# Side-chain requirements of a minibinder against a bacterial HEPN domain-containing protein

The binder covers a mostly helical surface of a bacterial HEPN domain-containing protein, together with the target's N-terminal segment and several adjoining loops. The binder is a 71-residue minibinder with three helices. All structures and binding outcomes here are predictions drawn from a modeled interface, and none is measured.

Target sequence: MIKTSDLQSFMDKVKKAEAGHQLDLSSDEDLSIAIMNLISIEEHLFFTANKTGKTKYFDILNQAREMRKELLKKIIKDYEGEVWCTSKHLLAASMRLFEVGTKAQTKGDSKQAHDFFKKSYDLYNLFWAINLGMLKPDSQLLKLPKKDTPIPYKKSDFLGKISGVIGKILDCCRE

Starting binder sequence: GDGYLTREQFKDIFRKIARRFIARGSEDKHNPKAFGQMVFLAVQLYFKYAETLDEADDFLDLFLEHQDAFQ

Structure prediction before any mutation:
């Protein structure tokens, strides 16, 4: 059942957008990349502390973690459910897949590199889809098909299509 | 009229809205930020009521197949 009040609210928001009430994502986009790098710093400090036995690296890790938490709060506006944890893990996973992709590219395995890069990009844009409110983390649209589902009757790349739309929205709403 | 839409009415309305946004973006590109926001709002509401991957996938295709509206 679809409420006509939701359609009316949509039309009101469209009128506001036409009147110049703009969404500006350029600062938040740069911030999300900084957060991905801070997460990477936290990960490297964890391994460095354990490999060297020097606990001072855990202290630096805590400082990076606190900074990353404060910066992520500037992007995430909705704390309902597991949005906070999901968002951080999407950025972390995206960064790791990017790094794995660069290593595959260095080895000359372009097909696997491009597969990793695509997955990385899709997870990054899923972070945006969730944080912009396009999808909820528990959405039925994100559930995997059951194993007894027939062989796909069409090849679907739903996350890739989300990336295409999110990418264009970010381009349109940049600076 | 009874405060609710059938799923078929909703899909029909939003396909028409999507086509109007695409046509408007192709004809008048002086406000690209407003166009991007309108696309986002349309997808956001459609995804709230989409129950299957096919419904969501088909709606995204309307915008992706008409990429000149994003330029």
């Amino acid at each position: 059942m679809i409420k006509t009040s939701d359609l009316q609210s949509f039309m009101d928001k469209v009128k506001k957008a036409e009147a110049g009430h703009q969404l500006d994502l350029s600062s938040d986009e740069d911030l999300s990349i900084a957060i991905m790098n801070l997460i990477s710093i936290e990960e490297h400090l964890f391994f460095t502390a354990n490999k060297t036995g020097k606990t001072k690296y855990f202290d630096i890790l805590n400082q990076a973690r606190e900074m990353r938490k404060e910066l992520l709060k500037k992007i995430i506006k909705d704390y309902e459910g597991e949005v906070w944890c999901t968002s951080k893990h999407l950025l972390a996973a995206s960064m790791r897949l990017f790094e794995v992709g660069t290593k595959a590219q260095t080895k000359g395995d372009s097909k696997q590199a491009h597969d990793f890069f695509k997955k990385s990009y899709d997870l990054y844009n899923l972070f945006w889809a969730i944080n912009l409110g396009m999808l909820k983390p528990d959405s039925q649209l994100l559930k995997l098909p059951k194993k007894d589902t027939p062989i796909p009757y069409k090849k679907s790349d739903f996350l890739g299509k989300i990336s295409g739309v999110i990418g264009k929205i970010l381009d349109c709403c940049r600076e | 009229g009874d405060g609710y839409l059938t799923r078929e009415q909703f899909k029909d309305i939003f396909r028409k809205i999507a086509r109007r946004f695409i046509a408007r973006g192709s004809e008048d590109k002086h406000n690209p930020k407003a166009f991007g926001q309108m696309v986002f709002l349309a997808v956001q509401l459609y995804f709230k009521y989409a129950e299957t991957l096919d419904e969501a996938d088909d709606f995204l295709d309307l915008f992706l197949e008409h990429q000149d509206a994003f330029q």

Each design makes one or two swaps in the parent sequence, meaning the best design up to that point, and is compared with it.

## Aromatic residues at the target's N-terminus

The swap F10Y, in helix 1, weakens predicted affinity for the target. The binder's F10 rests against target I2, and tyrosine adds a hydroxyl that may be hard to accommodate in these nonpolar surroundings. The variant cannot be placed reliably on the target, so this explanation is an inference.

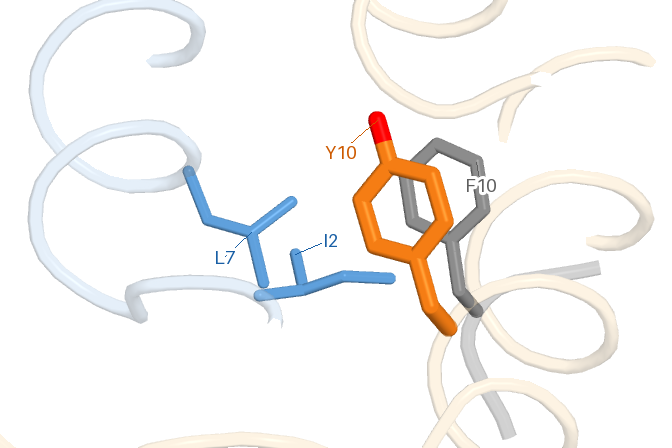
F10Y near target I2 and L7, with the old side chain in gray, the new one in orange and target residues in blue. Dashes in these pictures mark polar contacts in a single prediction; a bond that most other predictions lack is treated as absent in the text.

Carrying Y49W in helix 2, the binder is predicted to bind worse than the parent sequence. Y49 touches target I2 and D6 and hydrogen-bonds to both D6 and the backbone of K3. No dependable structure emerges for the variant, but a larger ring without the hydroxyl is unlikely to reproduce that arrangement.

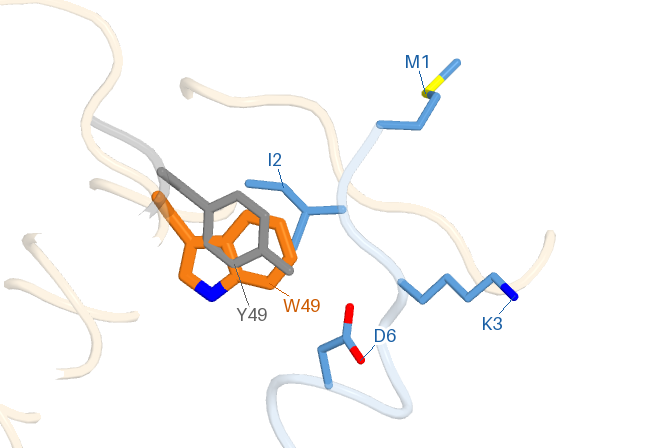
Y49W beside target M1, I2, K3 and D6.

## The hydrophobic surface under helices 2 and 3

Following L53E in helix 3, the complex shows impaired binding in the model. L53 lies against the ring of target F158, where a charged glutamate is probably a poor substitute, although the variant's binding geometry is uncertain. The starting sequence remains the parent.

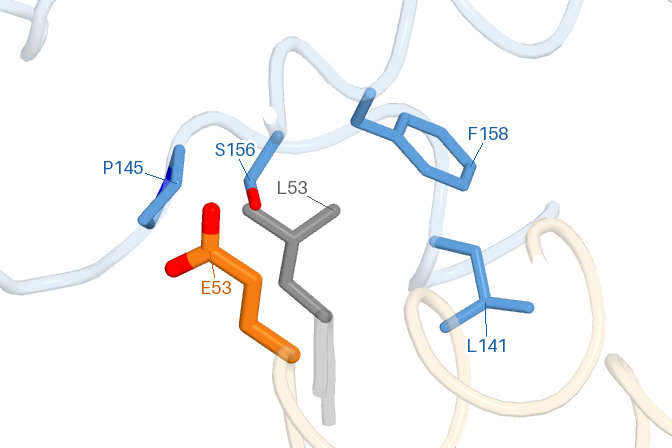
L53E with target L141, P145, S156 and F158.

Together, F40M and Q67T greatly improve predicted affinity. In helix 2, F40 contacts target L132, M134 and I169, while M40 keeps L132 and I169 and reaches L23 in place of M134. In helix 3, T67 meets target K168, where Q67 has no lasting partner. The binder's N31 also gains a hydrogen bond to target Q22. Flexible methionine may fit this nonpolar cluster better than a rigid ring, but neither swap is tested alone. This design becomes the parent sequence.

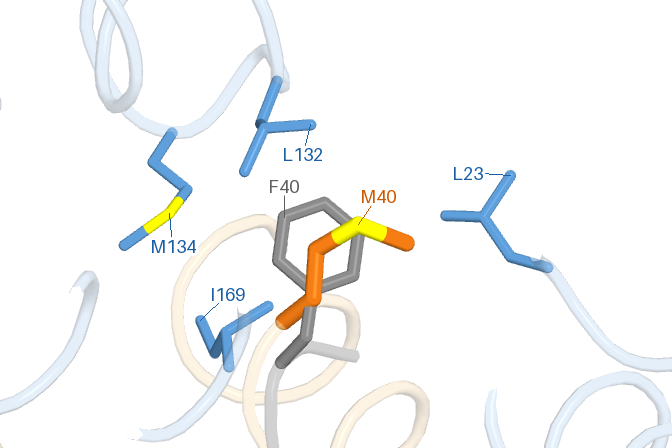
F40M among target L23, L132, M134 and I169.

With N31D and F47L, both in helix 2, the binder is expected to bind far worse than the parent sequence. D31 loses the hydrogen bond to target Q22. F47 spans target L135, L141, F158 and I162, whereas the smaller leucine no longer reaches I162. Either loss could contribute, and neither swap is kept.

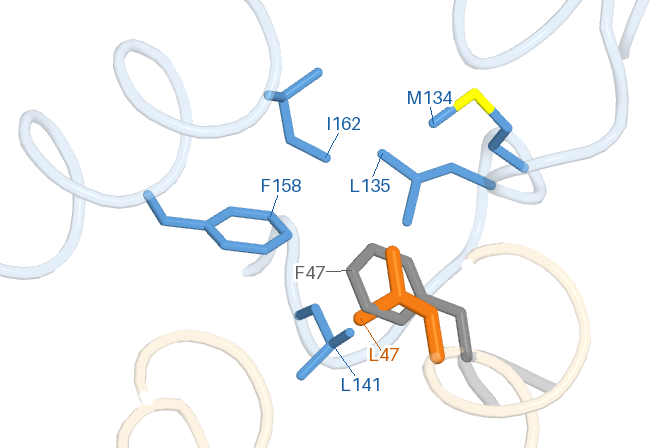
F47L with target M134, L135, L141, F158 and I162.

## The binder's loops and the patch around target F158

After L5I and Y49W, modeled binding is severely impaired. L5, in the binder's N-terminal loop, pairs its backbone with that of target I2 and contacts target T4 and L7. Isoleucine branches closer to the backbone and might disturb this fit, but there is no trustworthy structure to show it. Y49W is already unfavorable alone, so the cost of L5I is uncertain.

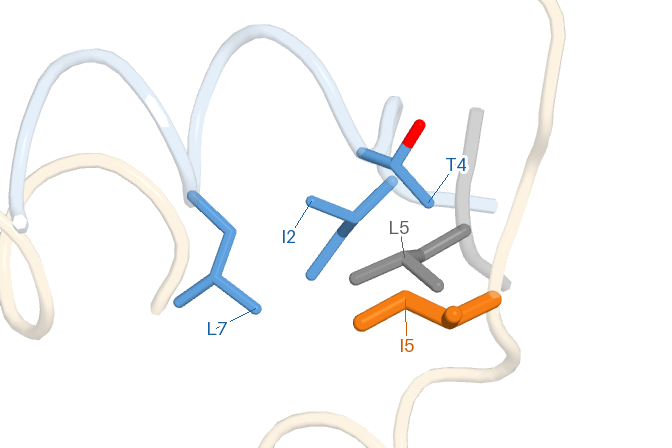
L5I near target I2, T4 and L7.

The single swap A56Q, in helix 3, sharply weakens predicted affinity. A56 sits against target L141 and F158, and glutamine retains only F158. The binder's F47 also loses its contacts with both residues. This suggests a tight space that suits a methyl group, where a longer polar side chain disrupts neighboring packing.

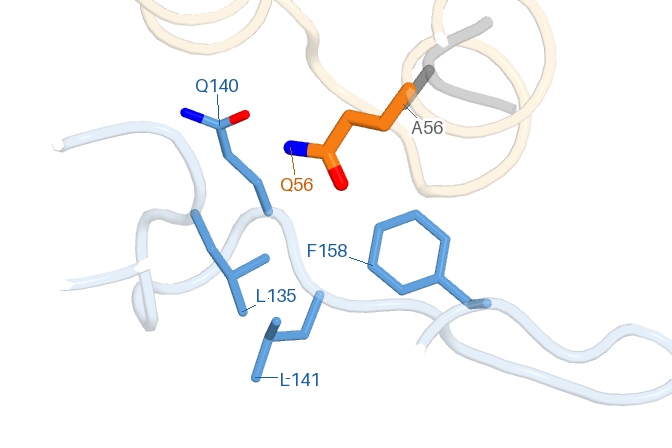
A56Q beside target L135, Q140, L141 and F158.

Carrying F35V and F70P, the binder is predicted to bind much worse than the parent sequence. F35 in helix 2 only grazes target C172, while F70 in the C-terminal loop rests on it. Neither replacement holds a persistent contact with the target. Lost aromatic surface and proline's constraint on the backbone are both plausible causes.

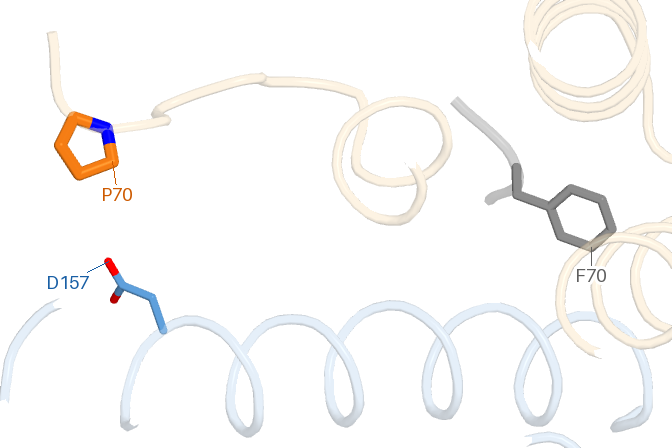
F70P with target D157, shown with the old binder laid onto the new pose.

Following Y49W and D57Q, the complex shows greatly impaired computed binding. W49 still touches target I2 but lacks tyrosine's hydrogen bond to D6. In helix 3, Q57 contacts target F158 and K161, yet its neutral amide cannot replace the salt bridge between D57 and K161. Both positions keep packing while losing a polar interaction, which may explain the decline.

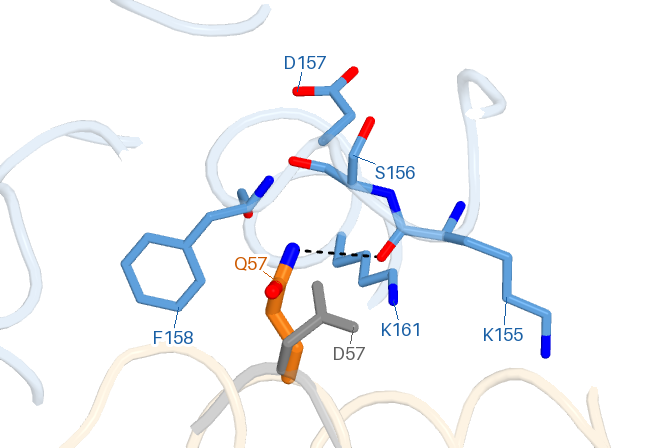
D57Q near target K155, S156, D157, F158 and K161.

Pairing A56Q with F70L weakens predicted affinity by a wide margin. Q56 again loses target L141, and L70 fails to keep phenylalanine's contact with target C172. Because A56Q alone carries a large penalty, this design says little about leucine at position 70.

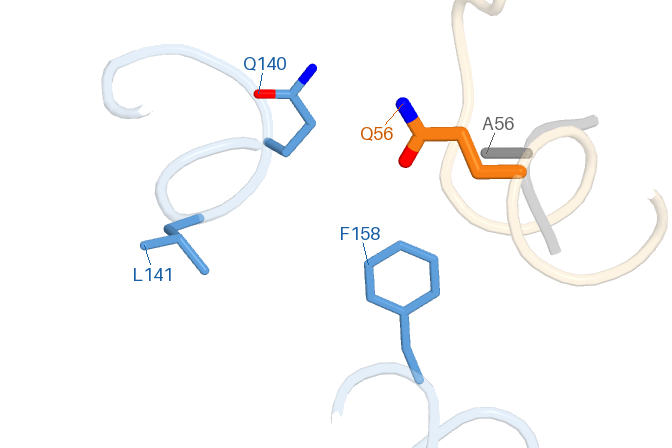
A56Q with target Q140, L141 and F158.

With A50M and L53W, the binder is expected to bind worse than the parent sequence. Position 50, in the loop between helices 2 and 3, only brushes target L141 with either side chain. W53 gives up leucine's contact with target F158, instead meeting L141 and P145 and hydrogen-bonding to the L141 backbone. These gains may not compensate for leaving F158, although A50M could share the cost. The parent sequence still carries only F40M and Q67T.

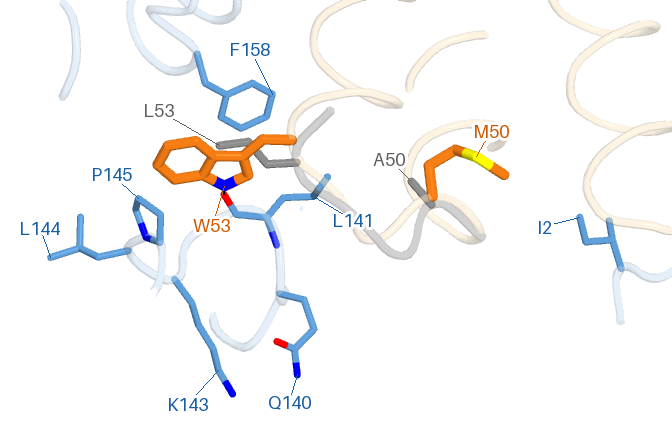
L53W and A50M with target I2, Q140, L141, K143, L144, P145 and F158.

## The interface rim and the helix bearing target F10

After R7L and T67Q, the complex shows improved modeled binding. In helix 1, both arginine and leucine at position 7 contact target I2, and leucine is plausibly the better match for that nonpolar side chain. The binder's L45 also gains contact with I2. T67Q restores the starting glutamine, which only skims target G164 and K168, so threonine's packing against K168 appears dispensable. The effects of the swaps are not separated, and both pass into the parent sequence.

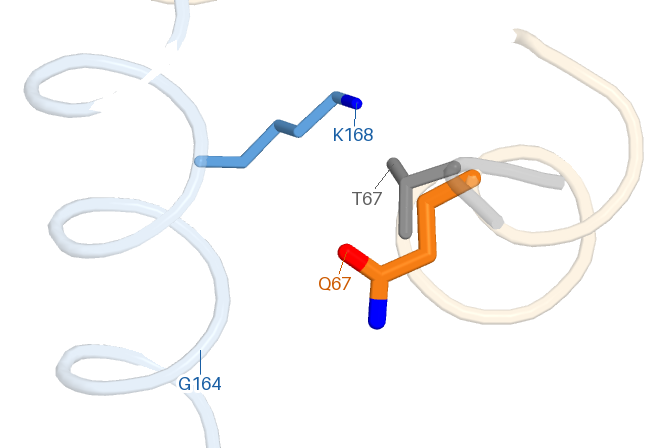
T67Q beside target G164 and K168.

The combination of G1I and L64K greatly weakens predicted affinity. At the binder's N-terminus, G1 makes only marginal contact with target T4, and isoleucine finds no stable partner. In helix 3, L64 lies against target K161 and G164, and lysine loses both. Repulsion from K161 is a reasonable explanation, though a contribution from G1I cannot be excluded.

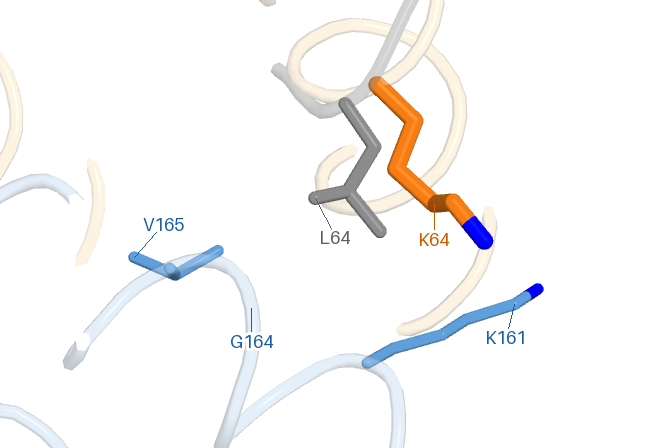
L64K near target K161, G164 and V165.

Carrying P32R in helix 2, the binder is predicted to bind better than the parent sequence. Proline's contact with target C172 gives way to a salt bridge between arginine and target D171. Nearby, the binder's H30 gains hydrogen bonds to target E18 and Q22, while N31 loses its bond to Q22. Charge pairing and this local rearrangement probably account for the gain, and P32R is carried forward.

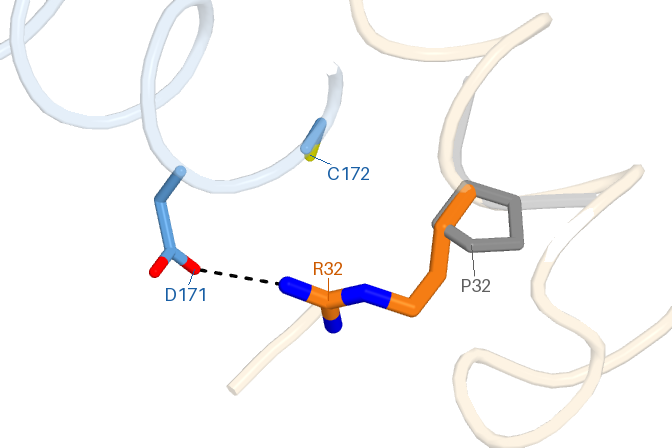
P32R with target D171 and C172.

Following A42G and A50G, computed binding is impaired. In helix 2, the methyl group of A42 presses against target F10, which glycine hardly reaches. Position 50 remains in faint contact with target L141. Lost packing and added backbone flexibility may both matter, and the parent sequence keeps its alanines.

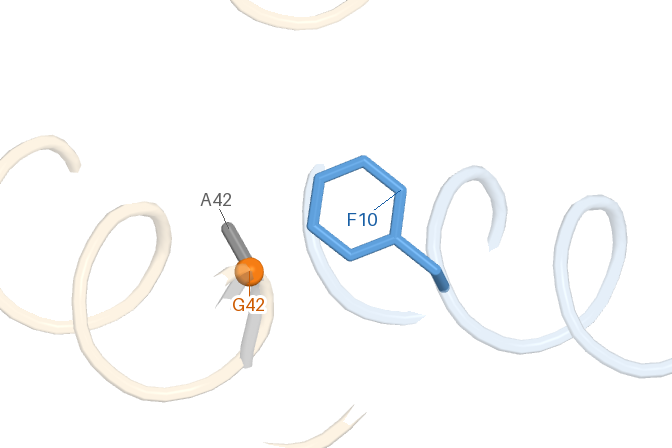
A42G beside target F10.

## The complete interface

The best design overall differs from the start by R7L, P32R and F40M. It is predicted to bind far better than the starting binder, and its interface is modeled with confidence.

Final binder sequence: GDGYLTLEQFKDIFRKIARRFIARGSEDKHNRKAFGQMVMLAVQLYFKYAETLDEADDFLDLFLEHQDAFQ

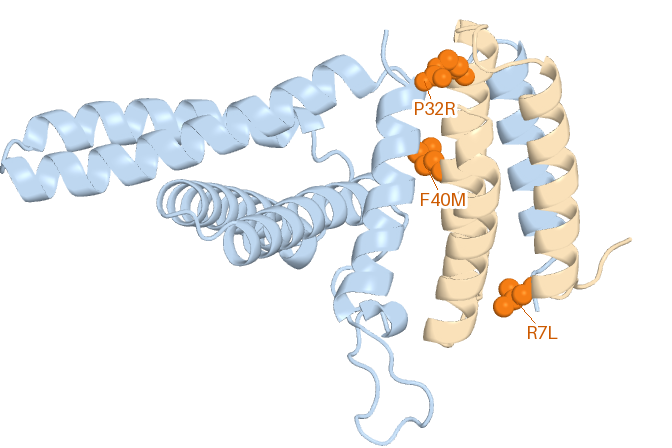
The final complex, with the target in pale blue, the binder in pale orange and the side chains that differ from the start as orange spheres.

The predictions favor a closely fitted nonpolar core on helices 2 and 3. In the best design, flexible M40 lies among target L23, L132 and I169, and small A42 meets target F10. The patch around target L141 and F158 takes aromatic F47, aliphatic L53 and small A56, with single swaps supporting the latter two. At the target's N-terminus, the favored binder offers backbone pairing through L5, nonpolar side chains at positions 7 and 10, and a tyrosine at 49 that hydrogen-bonds to target D6.

Around this core, the models favor complementary charges, with binder R32 facing target D171 and binder D57 facing target K161. They disfavor tyrosine at binder position 10, tryptophan at 49, glutamate at 53 and especially glutamine at 56. Paired swaps give less specific warnings against shrinking F47, replacing F70, neutralizing D57, placing lysine at 64 or reducing interface alanines to glycine.